Side-chain replacements in a nanobody against a CheW-like domain protein

The target is a CheW-like domain-containing protein from a Poribacteria bacterium, possibly a single domain of it: MSRRETFLCFSIDDNLLAIPIGSAVKVTRMMAFSPIDSDVEGVMGVVNLHGRTAYLLDISPKLGLPPRDPSPDKIVVFLEEDGVLVGVIADDLKGIFEAEAVDGMAPLSNLIEAFIPGDDMIALLNPKAITGMVKP

The starting binder is a nanobody of 117 residues: QVQLQESGGGLVQPGGSLRLSCAASGSVSNFVNTGWYRQAPGKQRELVAAIVIPRYTYYADSVKGRFTISRDNAKNTVYLQMNSLKPEDTAVYYCTARAKGESGSYWGQGTQVTVSS

Backbone model:
Amino acid sequence: MSRRETFLCFSIDDNLLAIPIGSAVKVTRMMAFSPIDSDVEGVMGVVNLHGRTAYLLDISPKLGLPPRDPSPDKIVVFLEEDGVLVGVIADDLKGIFEAEAVDGMAPLSNLIEAFIPGDDMIALLNPKAITGMVKP
Amino acid sequence: QVQLQESGGGLVQPGGSLRLSCAASGSVSNFVNTGWYRQAPGKQRELVAAIVIPRYTYYADSVKGRFTISRDNAKNTVYLQMNSLKPEDTAVYYCTARAKGESGSYWGQGTQVTVSS
């Protein structure tokens, strides 16, 4: 099943990823963060985004990709679901586009909901699965 | 420059199997994602199978359970194992891949698969 939507596209380790624009809050350059101790793989710490606290996440290992180094050349893609704000470390911003997604082949427990076929194949991330990383 | 070359197509009886290969040549070290499309005469090209990232594999509903995509990174080669072939699988099969560090995808010239009694 497919539907027309607007997406924000970015890359991690040359893999193209997208989230629905309705979940996107802001994209920034990498910023200073406060490290926290967490049992959850990929939770690095917290950042302050204009007075709002957001968890800073590296989702790369859960995608089978090398961990992201939080260096100044990285970006942070902020997204929100169910009142939970998180920032995802990524390599590059690719832009906003409209497309139809092919409904998901992966279980909801994976971070990938579906994919967007074309000249470049783009994995559609599940924002609820991402924010769920920081829920008990 | 990357060049993709498909092989393994041919004529096969219904119920038979074929294994398609897509070999990359040139300076590419690894594929980032890869896929197989097919196009029958008078029909639109359709995505059959894809590997987008290491943990996500897509299959079209018409081929689930019969086709398997895989890759051998050491050989820069992508495979499509096609089992239980049906006449409606008759098409030209194209491989495509995005190489690490490249801005776009590459396409092969295609290989014909014909399923006929």

The site combines a hydrophobic surface, including target Leu108, Ile112, Phe115 and Met121, with acidic loops carrying Asp13 and Asp14, and Asp119 and Asp120. Residues are numbered sequentially along each chain, with no antibody scheme. All the structures and outcomes here are computed, and none has been checked by experiment. Each design is made from the best design so far and compared with it, and its replacements are kept only if it ranks better.

We begin in CDR1 with Thr34Val, which is predicted to be tolerated, leaving the rank about the same. Threonine only grazes target Met121, and so does valine, which has a methyl in place of the hydroxyl. That hydroxyl appears to contribute little.

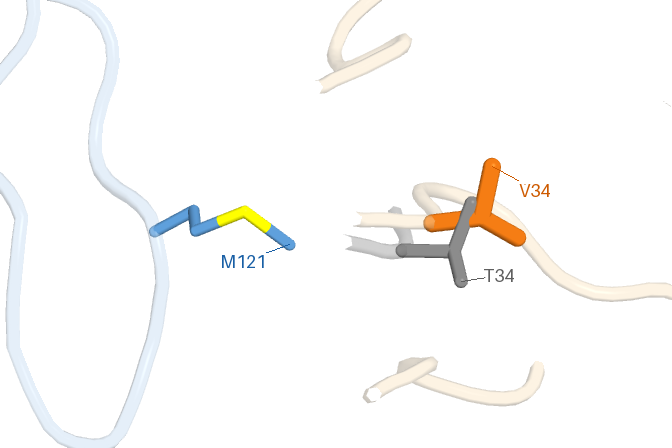
Thr34Val beside target Met121, with the old side chain in gray, the new one in orange and target residues in blue. Each close-up shows one of several predicted models, with close polar atoms joined by dashes; the discussion ignores those that don't recur across predictions.

Gly35Glu + Ala50Arg, in CDR1 and CDR2, ranks far worse. Both original residues lie just within reach of target Met121, and the alanine also brushes Phe115. The variant cannot be placed reliably on the target. Long, charged side chains probably fit badly against this hydrophobic patch, though we cannot separate their effects.

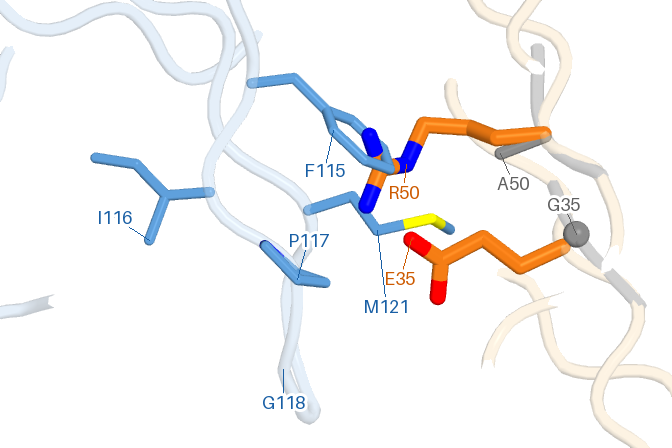
Gly35Glu + Ala50Arg laid onto the earlier pose, near target Phe115, Pro117 and Met121.

Ser105Asp, in CDR3, is strongly disfavored by the calculation. The serine hydrogen-bonds to target Asp120 and to the backbone of Asp119, whereas the variant has no dependable binding arrangement. The likely reason is that aspartate removes a hydrogen-bond donor and brings negative charge to an acidic loop.

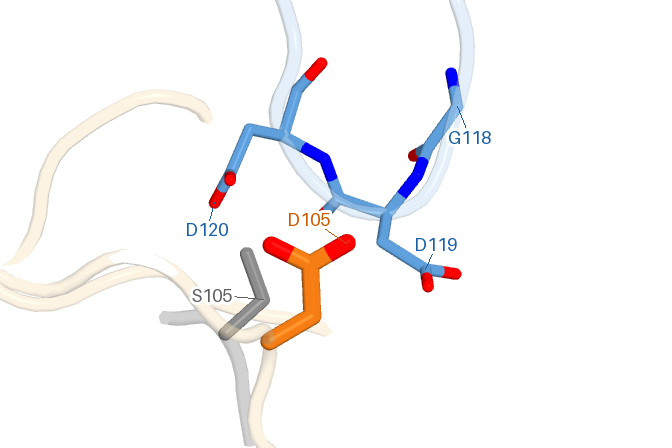
Ser105Asp laid onto the earlier pose, beside target Gly118, Asp119 and Asp120.

In CDR2, Ile53Ala ranks worse. Isoleucine rests against target Leu63 and Ile112, while alanine gives up those contacts and makes a backbone hydrogen bond to target Asn15. A lone methyl group may leave too little hydrophobic bulk here.

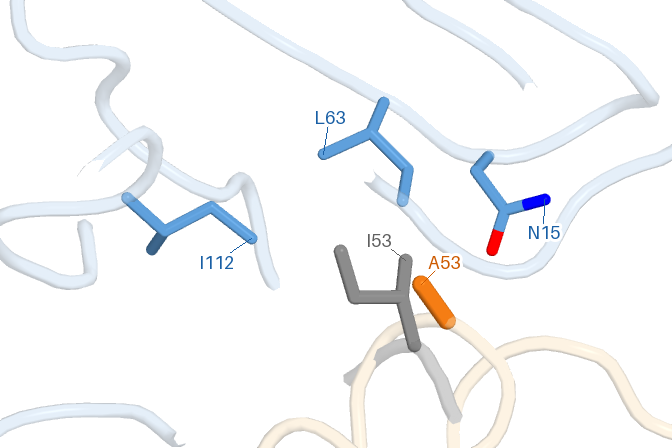
Ile53Ala with target Asn15, Leu63 and Ile112.

Tyr58Asn, also in CDR2, is predicted to be damaging. The tyrosine spans target Val102, Met105 and Phe115, but asparagine retains only Phe115. Binder Tyr37 also loses its hydrogen bond to the backbone of target Gly118. A polar amide is plausibly a poor partner for this nonpolar surface.

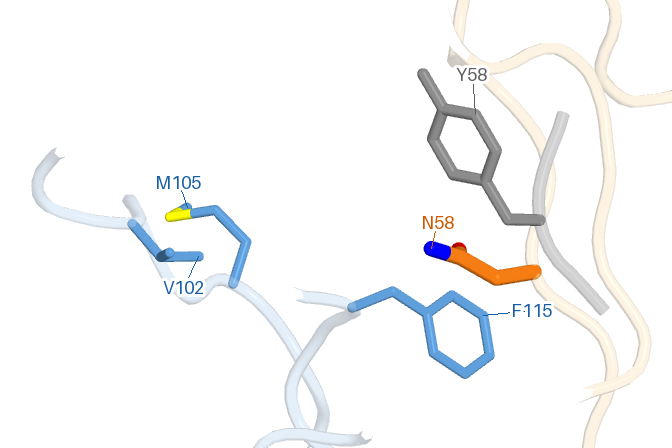
Tyr58Asn with target Val102, Met105 and Phe115.

The calculation heavily disfavors Tyr56Arg + Tyr58Arg. Binder Tyr56 normally lies against target Ile112, and Tyr58 covers the patch around target Phe115. With both rings exchanged for arginine, the model finds no convincing placement. Charge on a hydrophobic face is a likely cause, but neither replacement can be blamed alone.

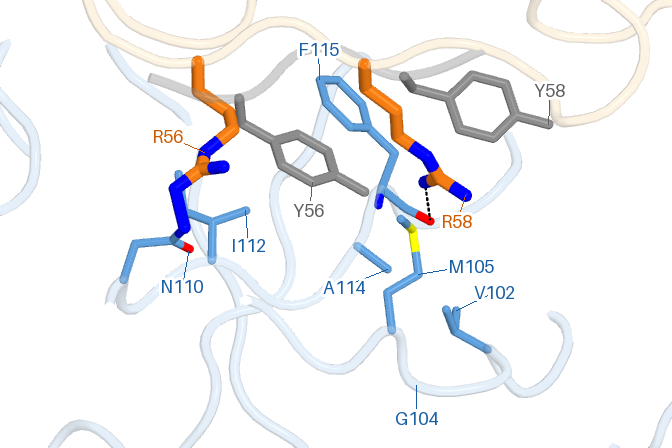
Tyr56Arg + Tyr58Arg among target residues including Val102, Met105, Ile112 and Phe115.

Thr34Tyr + Lys100Asn leaves the ranking essentially unchanged. Even tyrosine at binder position 34 only skims target Met121. In CDR3, asparagine keeps the lysine's contact with target Asp14 but loses its salt bridge to Asp13. Among other shifts, binder Thr57 and Tyr59 gain backbone hydrogen bonds to target Ala106 and Gly104, respectively. The salt bridge may therefore be dispensable, or its loss may be offset.

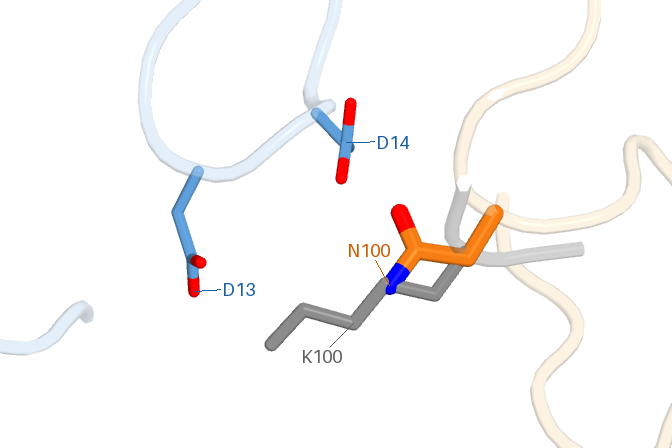
Lys100Asn beside target Asp13 and Asp14.

Arg98Gly + Gly101Leu, both in CDR3, is predicted to be severely damaging. The arginine lies against target Leu16 and forms a salt bridge with Asp120, while the backbone of binder Gly101 hydrogen-bonds to target Asp14. The variant's placement is too uncertain to describe new contacts. Losing the charge pair could be responsible, as could reshaping the loop by adding one glycine and removing another.

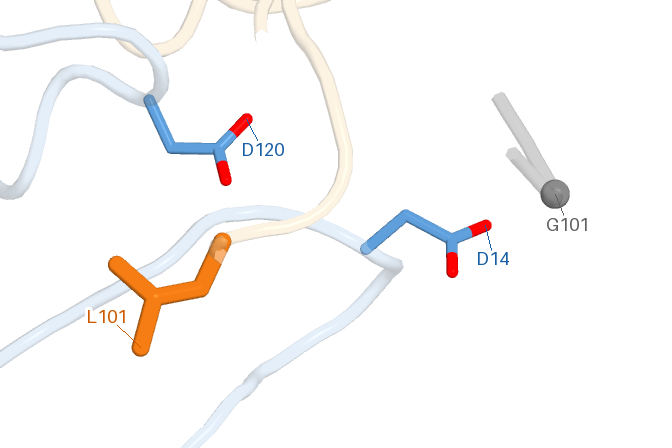
Gly101Leu laid onto the earlier pose, with target Asp14 and Asp120.

With Gly104Ser, the binder ranks about the same. Glycine and serine alike make only glancing contact with target Asp120, which suggests that this CDR3 position has room for a small side chain but gains little from it.

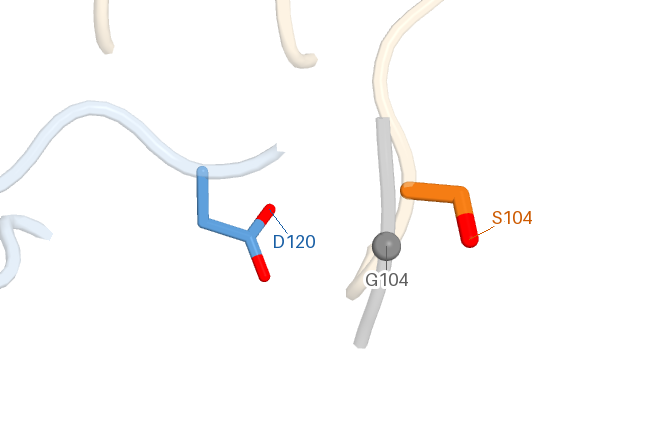
Gly104Ser beside target Asp120.

Next door, Ser105Thr is predicted to be tolerated, without a gain. Threonine preserves the hydrogen bonds to target Asp120 and the backbone of Asp119. Set this beside the aspartate result, and the hydroxyl looks like the feature that suits the acidic loop.

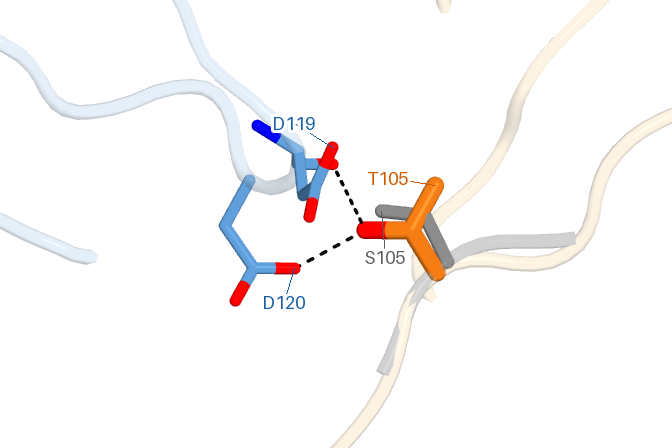
Ser105Thr with target Asp119 and Asp120.

Tyr59Phe is neutral in the calculation. This CDR2 tyrosine is marginally in touch with target Met105, and phenylalanine has no consistent target contact, so the hydroxyl seems unimportant. The starting nanobody is still the best design so far.

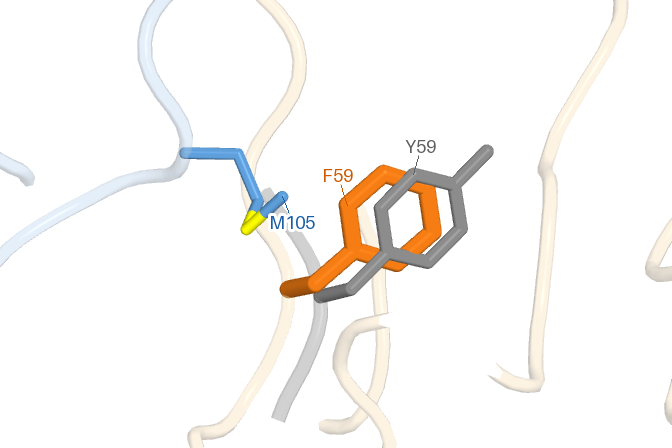
Tyr59Phe near target Met105.

Val52Ile + Tyr58Val ranks better and becomes the best design so far. At binder position 52, isoleucine keeps the contact with target Phe115 and reaches Met121 as well. At position 58, valine holds on to target Phe115 while giving up Val102 and Met105. Notice that asparagine gives up those same contacts and ranks worse. Nonpolar character may matter more than reach at position 58, or the isoleucine may compensate, since neither replacement is tested alone.

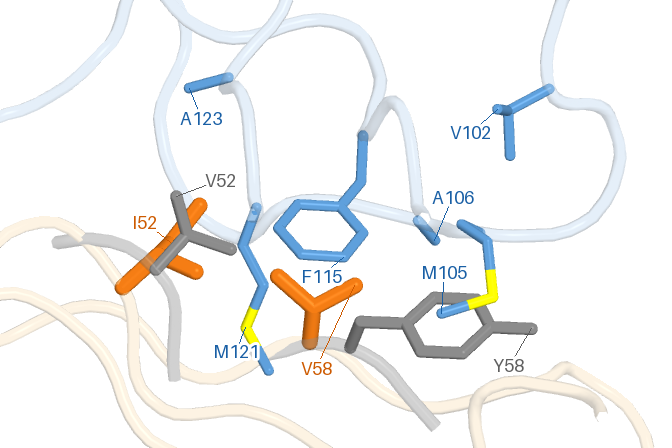
Val52Ile + Tyr58Val with target residues including Val102, Met105, Phe115 and Met121.

On this new background, Thr34Ser makes no appreciable difference to the rank. Serine, like threonine, sits at the fringe of target Met121. With valine and tyrosine also accepted, binder position 34 appears to have little influence on the interface.

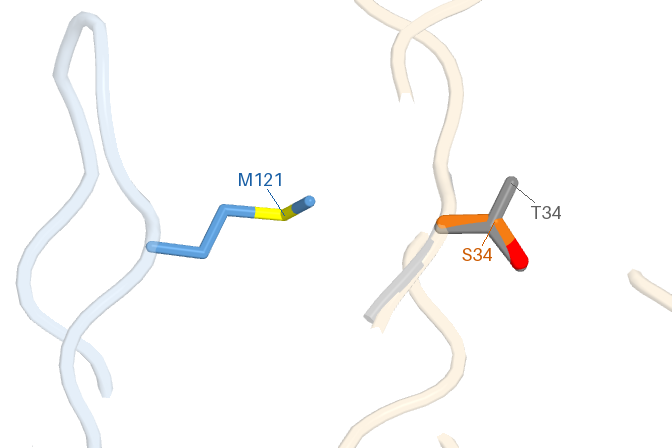
Thr34Ser beside target Met121.

Thr57Val also ranks about level and is not kept. This CDR2 position trades a faint contact with target Ala106 for a faint one with Leu108. Elsewhere, binder Ser105 adds a backbone hydrogen bond to target Asp120, and binder Trp107 meets target Asp119. Extra contacts in a model do not necessarily improve its rank.

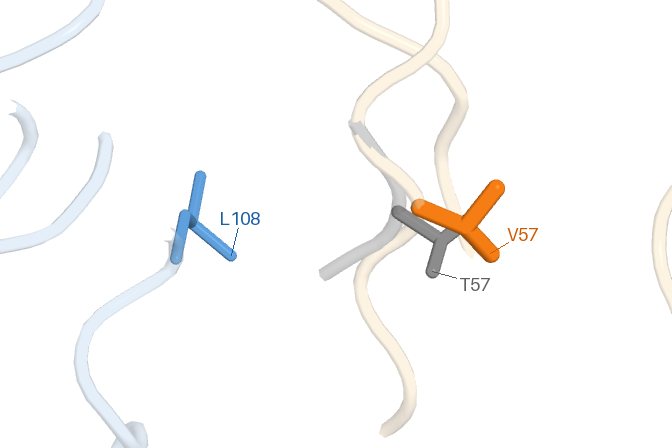
Thr57Val next to target Leu108.

Pro54Glu is predicted to be advantageous, and it joins Val52Ile and Tyr58Val in the best design so far. By this stage the proline only brushes target Asn15 and Leu65. The glutamate sits close to target Asp13, a like-charge pairing that does not explain the gain. Elsewhere, binder Val58 picks up target Leu108 and binder Trp107 picks up target Asp119, although binder Arg98 also approaches the positive target Lys94. Perhaps removing proline's backbone constraint lets CDR2 settle differently.

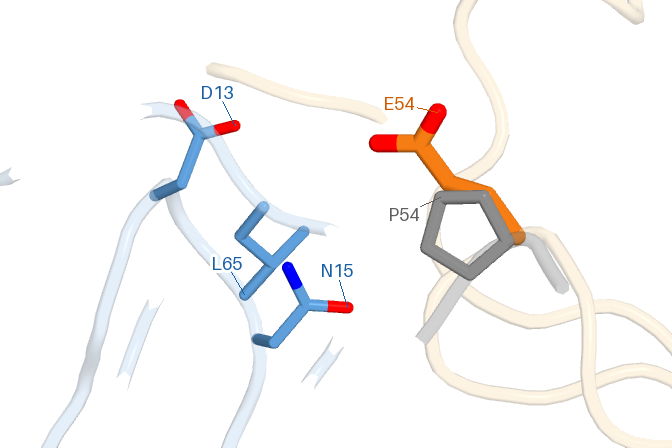
Pro54Glu with target Asp13, Asn15 and Leu65.

Tyr56Gln ranks far worse. The tyrosine lies against target Ser109 and Ile112, whereas glutamine scarcely reaches Leu108 and Ser109. The losses spread: binder Asn33 drops its hydrogen bond to the backbone of target Met121, and binder Ile53 and Arg55 lose their packing against target Asn15 and Gly64, respectively. The broad, rigid ring may seat the loop in a way that a flexible amide cannot.

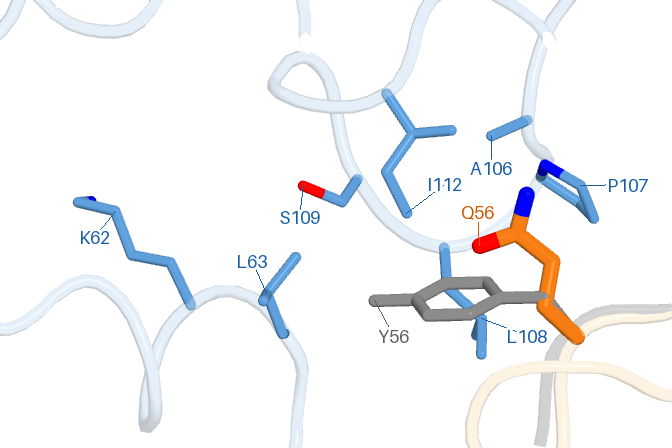
Tyr56Gln with target residues including Leu108, Ser109 and Ile112.

Ile53Val is favored by the calculation and is carried forward. Here the isoleucine contacts target Asn15, Leu65 and Ile112, and valine keeps only Asn15. Around it, binder Glu54 gains a hydrogen bond to target Asn15, binder Ala50 settles against target Met121, and binder Lys100 against target Asp13. Binder Arg98 loses a hydrogen bond to the backbone of target Asp14. A modest trim may let other residues fit more closely, while alanine, tried on the starting background, may remove too much.

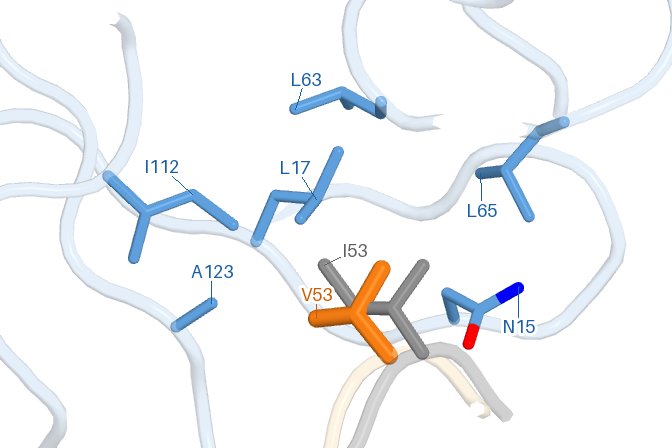
Ile53Val with target residues including Asn15, Leu65 and Ile112.

Thr96Asn + Arg98Leu, in CDR3, is predicted to be highly damaging. Binder position 96 is peripheral, with threonine grazing target Asp119 and Met121 and asparagine only Asp119. Leucine keeps the arginine's contact with target Leu16 and avoids the like charge of Lys94, but it loses the salt bridge to Asp120. Binder Tyr37 also slips off target Met121, and binder Ile52 off target Leu108 and Phe115. The missing salt bridge is a plausible cause, although the arginine is never replaced alone.

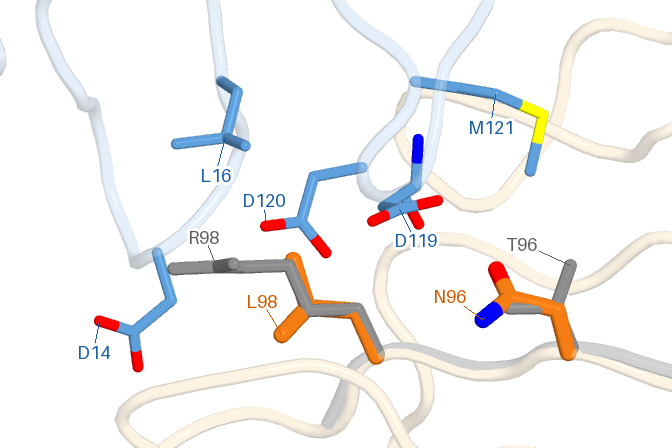
Thr96Asn + Arg98Leu with target residues including Leu16, Asp119, Asp120 and Met121.

The best design overall carries Val52Ile + Ile53Val + Pro54Glu + Tyr58Val, all in CDR2. It ranks far better than the start, and its interface is predicted with confidence. Its sequence is: QVQLQESGGGLVQPGGSLRLSCAASGSVSNFVNTGWYRQAPGKQRELVAAIIVERYTVYADSVKGRFTISRDNAKNTVYLQMNSLKPEDTAVYYCTARAKGESGSYWGQGTQVTVSS

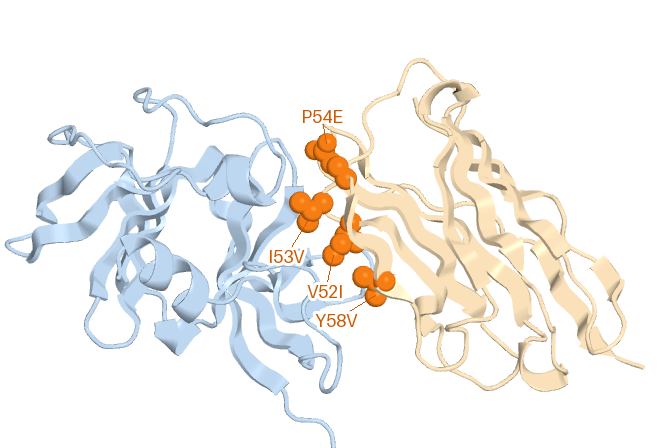
The whole final complex, with the target in pale blue, the binder in pale orange and the side chains that differ from the start as orange spheres.

So what does this target want from a binder? Over its hydrophobic surface, the predictions favor nonpolar side chains of the appropriate size. Binder Ile52 contacts target Leu108, Phe115, Met121 and Ala123, and is favored together with Val58. Binder Tyr56 supplies an aromatic ring against target Leu108, Ser109 and Ile112, and the nanobody's framework helps through Tyr37 and Leu47. Beside target Asn15, the preferred binder residues are valine at 53 and glutamate at 54, though the reason for the glutamate's benefit remains uncertain.

At the target's Asp119 and Asp120, the predictions favor positive charge and hydrogen-bond donors. That means keeping binder Arg98 and a serine or threonine at position 105, with framework Arg45 adding a modelled salt bridge to target Asp119. Binder positions 34, 57, 59, 100 and 104 accept the replacements tried without a clear benefit.

What the predictions advise against in the binder is aspartate at 105, alanine at 53, polar amides or paired arginines at 56 and 58, long charged side chains placed together at 35 and 50, and CDR3 changes that sacrifice Arg98.